# Fitting a minibinder to a universal stress family protein

An oily patch on a protein is easy to cover, but the polar groups around it complicate the job, because any that are buried need a replacement for the water they lose. This site, on a universal stress family protein from Nitrosotalea, mixes both kinds of surface across a helix, a short stretch of strand and a long loop. The binder is a 69-residue miniprotein. All structures and binding outcomes here are computed, not measured.

Target sequence: MDKSYRNILVPYDGSMYSQKALKMAIEMAKSFDSFIYLVNVVDVSTVNPPGQILSKGKRKTLEQIKNSIMISTESHLKEIGINYKNSGIVIKSVVLEGDVTRELLKFIQDNDIDLTIIGSKGRSGISKVLTLGSTSRKISELAKCPVIIMH

Starting binder: MDEDIYEELKKKGISKEEIELFKLLIETLGSKDITDEEKKYFKKLEKSFKRNFPKPYKFYKKYFKKLNQ

Predicted structure:
Amino acid sequence: MDKSYRNILVPYDGSMYSQKALKMAIEMAKSFDSFIYLVNVVDVSTVNPPGQILSKGKRKTLEQIKNSIMISTESHLKEIGINYKNSGIVIKSVVLEGDVTRELLKFIQDNDIDLTIIGSKGRSGISKVLTLGSTSRKISELAKCPVIIMH
Amino acid sequence: MDEDIYEELKKKGISKEEIELFKLLIETLGSKDITDEEKKYFKKLEKSFKRNFPKPYKFYKKYFKKLNQ
Repeated sequence: MDKSYRNILVPYDGSMYSQKALKMAIEMAKSFDSFIYLVNVVDVSTVNPPGQILSKGKRKTLEQIKNSIMISTESHLKEIGINYKNSGIVIKSVVLEGDVTRELLKFIQDNDIDLTIIGSKGRSGISKVLTLGSTSRKISELAKCPVIIMH
Repeated sequence: MDEDIYEELKKKGISKEEIELFKLLIETLGSKDITDEEKKYFKKLEKSFKRNFPKPYKFYKKYFKKLNQ
């Protein structure tokens, strides 16, 4: 049998749309014996003050806060992956740092992602308007793999 | 921190560490010696925190701001 959809990407931000995307990915993985990459992108790397702008104490505090955000995000994402452990599906939880669209597109290329399942909107984009959020629109336009958008 | 507050945190899936992190951020933003330029970068971190941890952010706005008056 030809193995299609071996590596499935699920961008995850805890919204109802990303939760639906993960559930669909689990169902697809059962059928295709797939690995799931559960990925969250955190934007703390963009906070990088030049040289001596911060006092030494404030620089230490800034780095402490950045590191703690990354650690807490990673812990939350791993907990979600563990909740599906009994399904027999391999879920790899990954936290990326940077611009959401750029990091996801890079991840798709770097990890041979052959299917992306993404929510139509994120946490901040929940509205009654029937338009795609900016991330899902850009991924559907630019990704070099099939994209399923969960409404 | 009050025992009732800790039980509310557990029910909402909010860790004590997340609240303490946000408290540190707000205390730094309010420090007497913070410069306008320094404040700019800690405000960027606040935006990142709100985006990634909306439950702790909302909890802090509701409960801890009242306690710190």

At the start, binder helices 2 and 3 lie against the target helix around Thr61, Leu62, Ile65 and Ile69, and helix 3 also reaches the target's loop. Each variant is made from the best design so far, the working design, and compared with it.

## Glu37Trp, Leu45Trp and Phe53His

Q: What happens with two tryptophans in helix 3 and a histidine just beyond it?

A: Predicted binding is far weaker, and the starting design stays. Glu37 originally rests on target Ile53, Leu45 among target Val47, Leu62, Ile65 and Lys66, and Phe53 on target Ile69, Ser72 and Thr73. The variant cannot be placed reliably, so its contacts are unknown. Tryptophan may be too bulky for Leu45's niche.

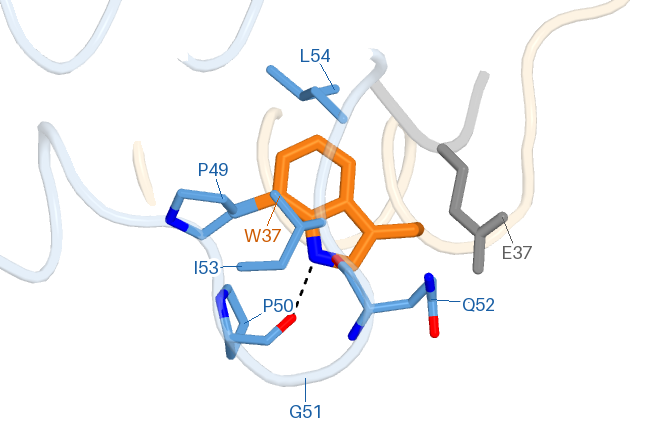
Glu37Trp near target Pro49, Ile53 and Leu54, with the old side chain gray, the new one orange and target residues blue. The close-ups each come from a single predicted structure, whose polar contacts are dashed; the text follows the consensus of the predictions, so the two can differ.

## Tyr41Gln, Lys44Gly, Arg51Leu and Asn52Lys

Q: How do these swaps along helix 3 fare?

A: The variant is a poorer predicted binder and is dropped. Gln41 trades tyrosine's packing on the target loop for a hydrogen bond to the Val47 backbone and contact with target Gln52 and Leu54. Gly44 gives up lysine's contact with target Val47, and glycine tends to destabilize helices. Lys52 loses target Val42, while position 51 stays marginal. No single swap can be blamed.

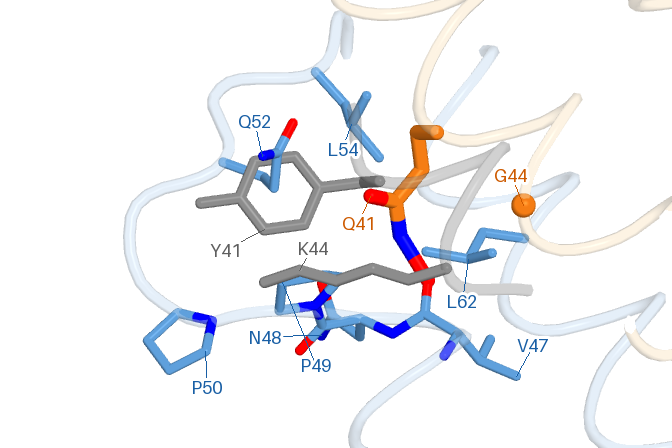
Tyr41Gln and Lys44Gly near target Val47, Pro49, Gln52 and Leu54.

## Tyr41Glu and Ser48Val

Q: What if helix 3 takes a glutamate and a valine?

A: Predicted binding is stronger, and this becomes the working design. Tyr41 covered target Val47, Pro49, Pro50 and Ile53, whereas Glu41 lies against Pro49 and Leu54. Val48 exchanges serine's hydrogen bond to target Asp43 for packing on target Val44. Pairing nonpolar side chains may be worth more than an exposed hydrogen bond, though either swap could supply the gain.

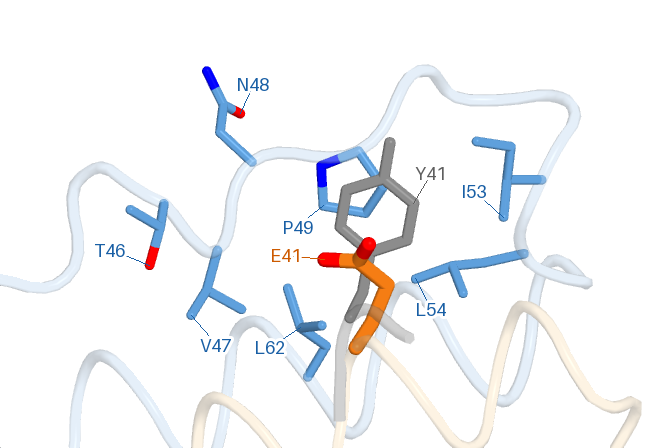
Tyr41Glu near target Val47, Pro49, Ile53 and Leu54.

## Glu18Ala, Glu38Lys and Leu45Val

Q: How does the binder respond to two shorter side chains and a reversed charge?

A: It is a much poorer predicted binder, so the swaps are discarded. In the working design, Glu18 hydrogen-bonds to target His76, Glu38 bonds to target Ser55 beside Lys58, and Leu45 reaches target Leu62, Ile65 and Ile69. No trustworthy complex emerges for comparison. Lys38 may repel target Lys58, and valine may fall short of leucine's partners.

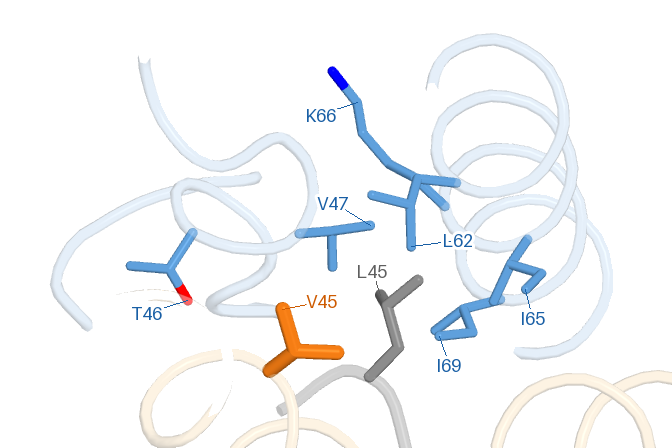
Leu45Val near target Val47, Leu62, Ile65 and Ile69.

## Phe42Ile, Lys44Pro and Asn52Met

Q: What do isoleucine, proline and methionine do in helix 3?

A: They make predicted binding much weaker and are not kept. Phe42 spans target Lys58, Thr61, Leu62 and Ile65, but Ile42 only grazes the last two. Pro44 keeps contact with target Val47 yet loses lysine's hydrogen bond to the Thr46 backbone, and proline can distort a helix. Met52 leaves target Val42. Any of these could contribute.

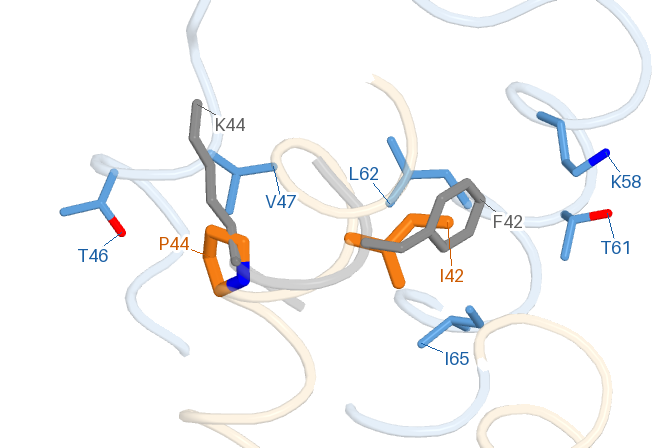
Phe42Ile and Lys44Pro near target Thr46, Val47, Leu62 and Ile65.

## Leu21Ala, Asn52Gln and Phe59Glu

Q: What comes of a swap in each of helices 2, 3 and 4?

A: The result is a better predicted binder and the new working design. Asn52 simply rested on target Val42. Binder Gln52, one carbon longer, keeps that contact, adds target Ile69 and hydrogen-bonds to target Asn40 and Thr73. Ala21 surrenders most of leucine's packing on the target helix, and position 59 stays off the interface. The amide's longer reach is a plausible explanation, but it is not tested alone.

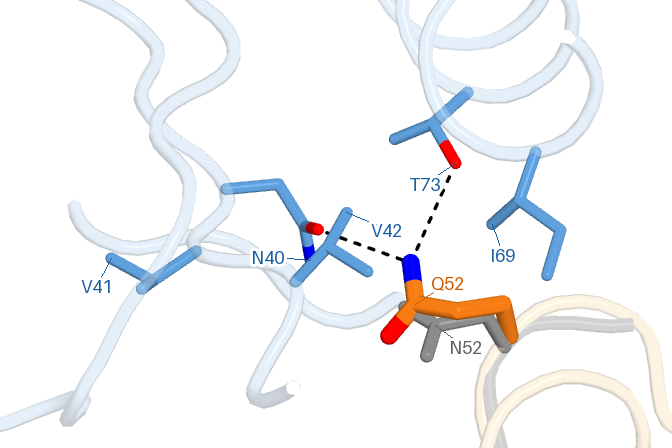
Asn52Gln near target Asn40, Val42, Ile69 and Thr73.

## Leu25Ile, Glu38Leu and Phe53Tyr

Q: What follows from moving a branch, removing a charge and adding a hydroxyl?

A: Predicted binding is far weaker, and the working design stands. Ile25 meets target Ile65 as leucine did. Tyr53 adds hydrogen bonds around target Ile69, Ser72 and Thr73, where phenylalanine only packed. Leu38 still lies on target Leu54 and Lys58 but cannot make glutamate's bonds to Ser55. That loss may matter, as may the binder's lost packing on target Thr61.

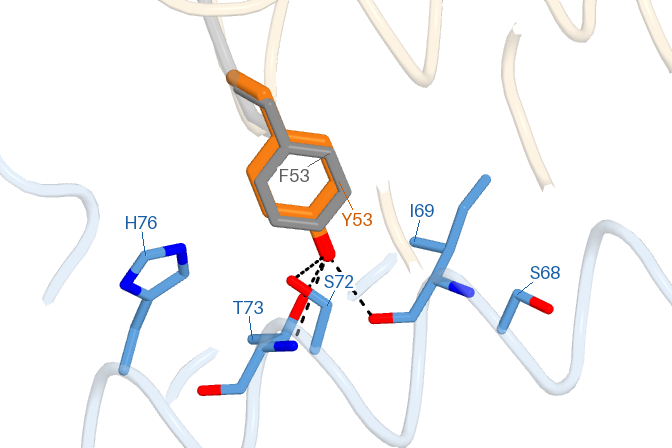
Phe53Tyr near target Ile69, Ser72, Thr73 and His76.

## Asp33Tyr and Ile34Gln

Q: How do swaps in the loop between helices 2 and 3 turn out?

A: This is a poorer predicted binder, and it is set aside. Asp33's salt bridge with target Lys58 gives way to a backbone hydrogen bond from Tyr33. Gln34 packs on the same lysine as isoleucine did. The lysine may prefer a negative charge at its tip and a nonpolar neighbor along its stem.

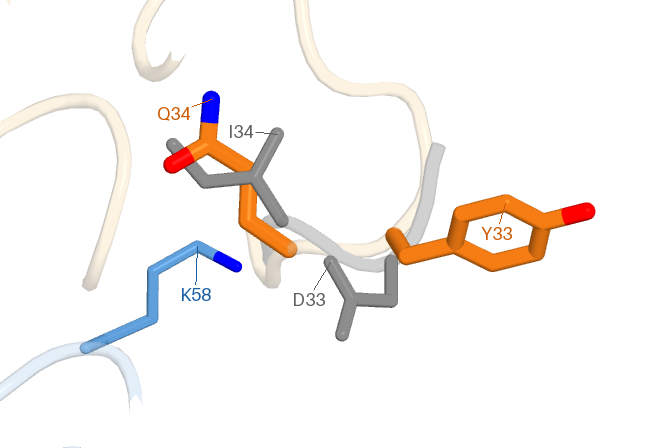
Ile34Gln and Asp33Tyr beside target Lys58.

## Glu17Asp, Glu20Phe and Phe53Ala

Q: What if helix 2 gains an aromatic ring while position 53 loses one?

A: Predicted binding is about the same, so nothing is adopted. Asp17 settles on target Ile71, which glutamate only brushed, and Phe20 skims target Gln64 and Ser68. Ala53 loses all of phenylalanine's packing on target Ile69, Ser72, Thr73 and His76. Either the ring contributes little or the other swaps compensate.

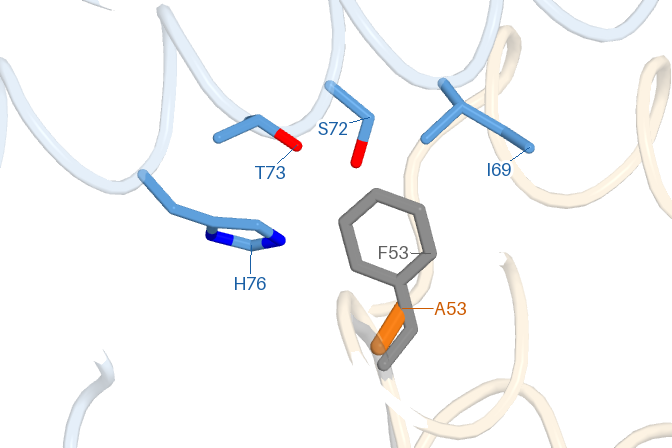
Phe53Ala near target Ile69, Ser72, Thr73 and His76.

## Glu38Asp, Lys44Phe and Gln52Leu

Q: How does helix 3 take a shorter acid and two nonpolar replacements?

A: Predicted binding becomes far weaker, and the swaps are dropped. The original side chains all make hydrogen bonds: Glu38 to target Ser55, Lys44 to the target Thr46 backbone, and Gln52 to target Asn40 and Thr73. The new complex is too uncertain to read. Phenylalanine and leucine cannot make those bonds, and aspartate may not reach.

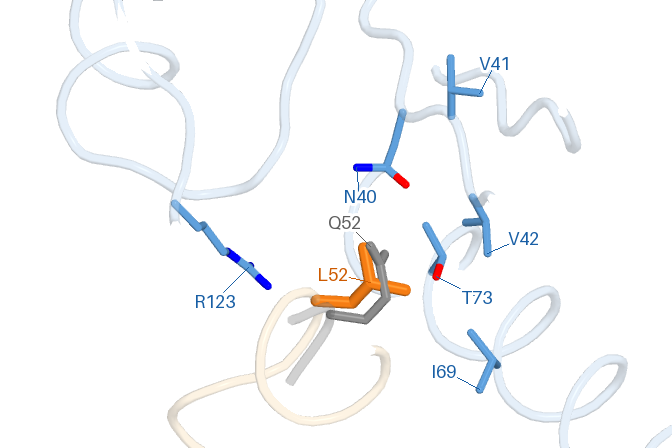
Gln52Leu near target Asn40, Val42, Ile69 and Thr73.

## Glu17Asp and Glu20Phe

Q: What does this pair do with Phe53 left in place?

A: Predicted binding is essentially unchanged, and the working design remains. Asp17 again packs on target Ile71, and Phe20, replacing a glutamate that had no steady partner, grazes target Ser68. Since the pair is neutral with either Phe53 or Ala53, the ring at 53 appears to add little despite its broad contact.

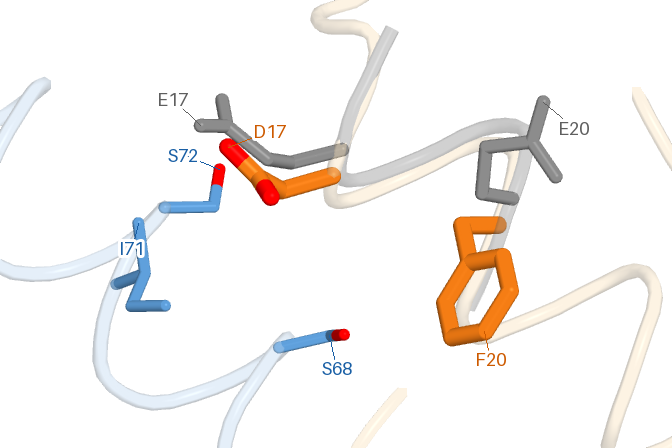
Glu17Asp and Glu20Phe near target Ser68, Ile71 and Ser72.

## Glu17Asp and Ile26Leu

Q: Do these conservative swaps in helix 2 change anything?

A: Predicted binding stays level, and neither is carried forward. Asp17 only brushes target Ser72 here, so its contact with Ile71 is not dependable. Position 26 is off the interface with either side chain.

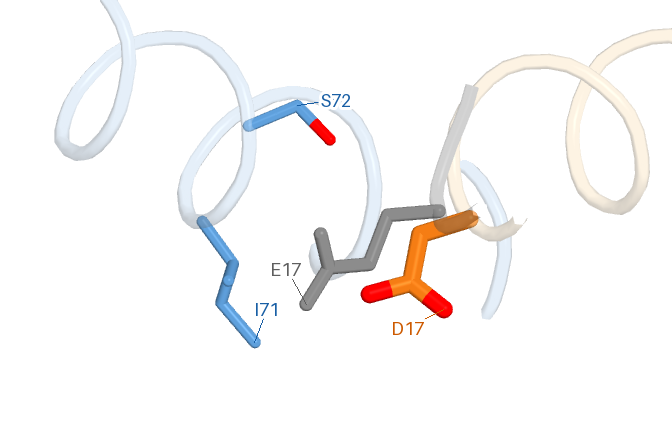
Glu17Asp near target Ile71 and Ser72.

## Leu45Met and Phe53Gln

Q: What is the effect of more flexible side chains at these positions?

A: The variant is a comparable predicted binder, so the working design holds. Met45 retains leucine's contacts with target Leu62, Ile65 and Ile69 and adds Lys66, which suits a nonpolar side chain of similar size. Gln53 replaces ring packing with a hydrogen bond to target Ser72, while binder Gln52 loses its bond to target Thr73.

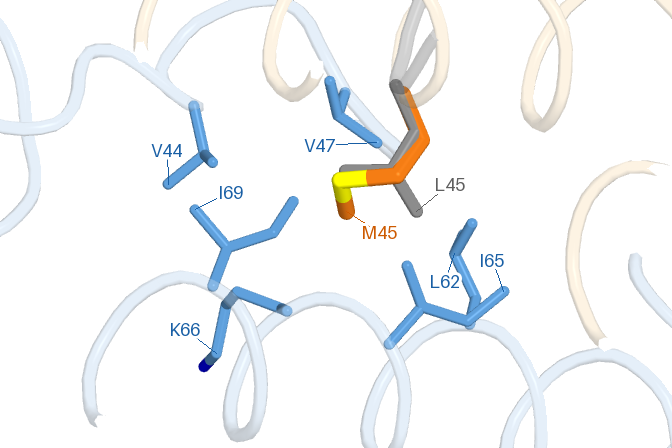
Leu45Met near target Leu62, Ile65, Lys66 and Ile69.

## Ile34Trp and Gln52Lys

Q: What happens with a bulkier loop residue and a positive charge at 52?

A: This is a far poorer predicted binder and is discarded. Trp34 extends isoleucine's contact with target Lys58 to Thr61, but binder Thr28 loses both of those partners and Asp33 loses its salt bridge, suggesting crowding. Lys52 bonds to target Asn40 and the Val41 backbone but gives up glutamine's hold on target Thr73 and Ile69.

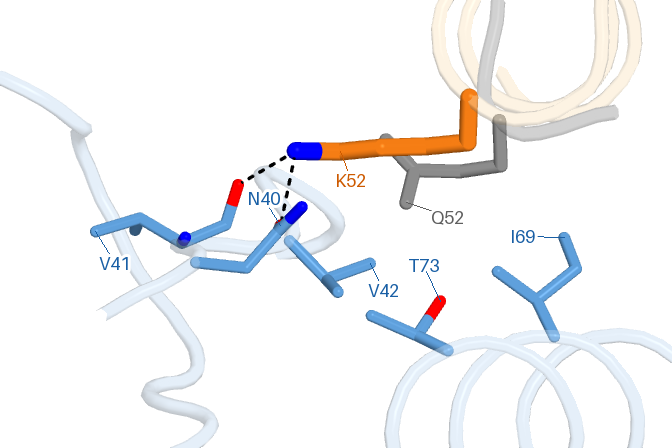
Gln52Lys near target Asn40, Val41, Val42 and Thr73.

## Glu18Thr and Gln52Lys

Q: How does the same lysine fare alongside a threonine in helix 2?

A: Predicted binding is weaker, and the pair is not kept. Thr18 preserves glutamate's hydrogen bond to target Ser72 but loses His76. Lys52 again bonds to the target strand while missing Thr73 and Ile69. Glutamine's amide, which both donates and accepts hydrogen bonds, may be better at linking strand and helix, although lysine is never tested alone.

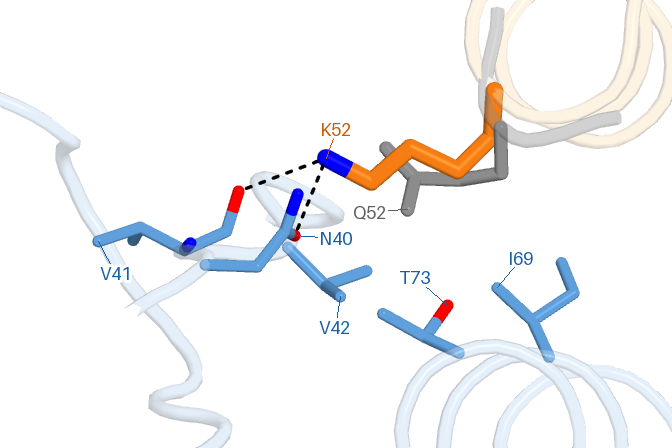
Gln52Lys near target Asn40, Val41, Ile69 and Thr73.

## Glu3Lys, Glu20Phe, Tyr57Gly and Lys61Leu

Q: What do swaps spread over helices 1, 2 and 4 do?

A: They give a better predicted binder, which becomes the working design. None of these positions has steady target contact before or after. Elsewhere, binder Ser15 gains a hydrogen bond to target Ser72 and Glu17 packs on target Ile71 and Ser72, while Glu18 loses some packing. The contacts do not clearly explain the gain, which may reflect the binder's own fold.

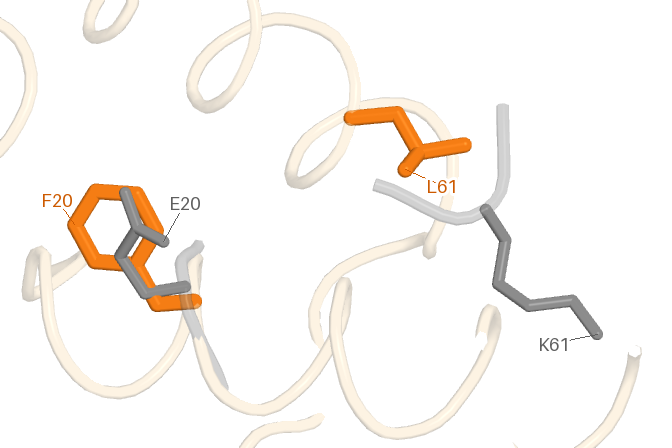
Glu20Phe and Lys61Leu, with no target residue close enough to be drawn.

## The resulting design

The best design overall carries Glu3Lys, Glu20Phe, Leu21Ala, Tyr41Glu, Ser48Val, Asn52Gln, Tyr57Gly, Phe59Glu and Lys61Leu. It is a far better predicted binder than the starting design, with a confidently modelled interface.

Final binder: MDKDIYEELKKKGISKEEIFAFKLLIETLGSKDITDEEKKEFKKLEKVFKRQFPKPGKEYLKYFKKLNQ

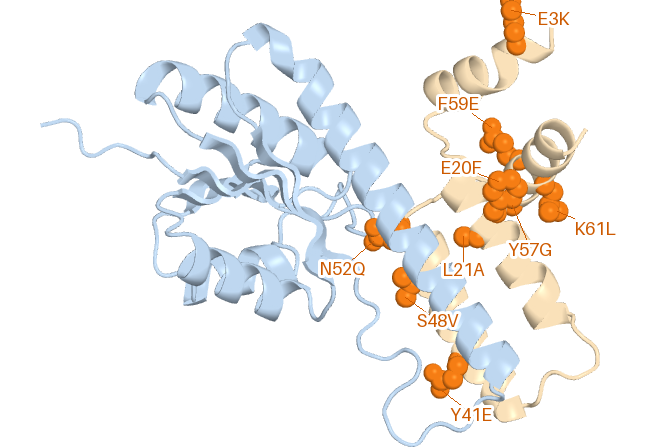
The whole final complex, with the target pale blue, the binder pale orange and side chains that differ from the start as orange spheres.

## What this target wants

The predictions favor a nonpolar center with polar anchors around it, though the swaps come in groups and most single-position preferences are inferences. Binder Leu24, Leu25, Phe42, Leu45 and Phe49 cover the target helix from Thr61 to Ile69. The favored designs keep an aromatic ring at 42, accept leucine or methionine at 45, and set Val48 against target Val44.

Around that center, the predictions favor binder Gln52 between target Asn40 and Thr73, Glu38 at target Ser55, and Glu18 at target Ser72 and His76. Binder Asp33 and Ile34 hold target Lys58, while Glu41 and Lys44 bond to the target loop's backbone. Binder positions 17 and 53 leave some freedom.

The changes to avoid are those that recur in, or plausibly explain, weaker predicted binders: replacing Glu38, putting lysine or a nonpolar residue at 52, losing the salt bridge to target Lys58, adding tryptophan at 34 or 45, and placing glycine or proline at 44.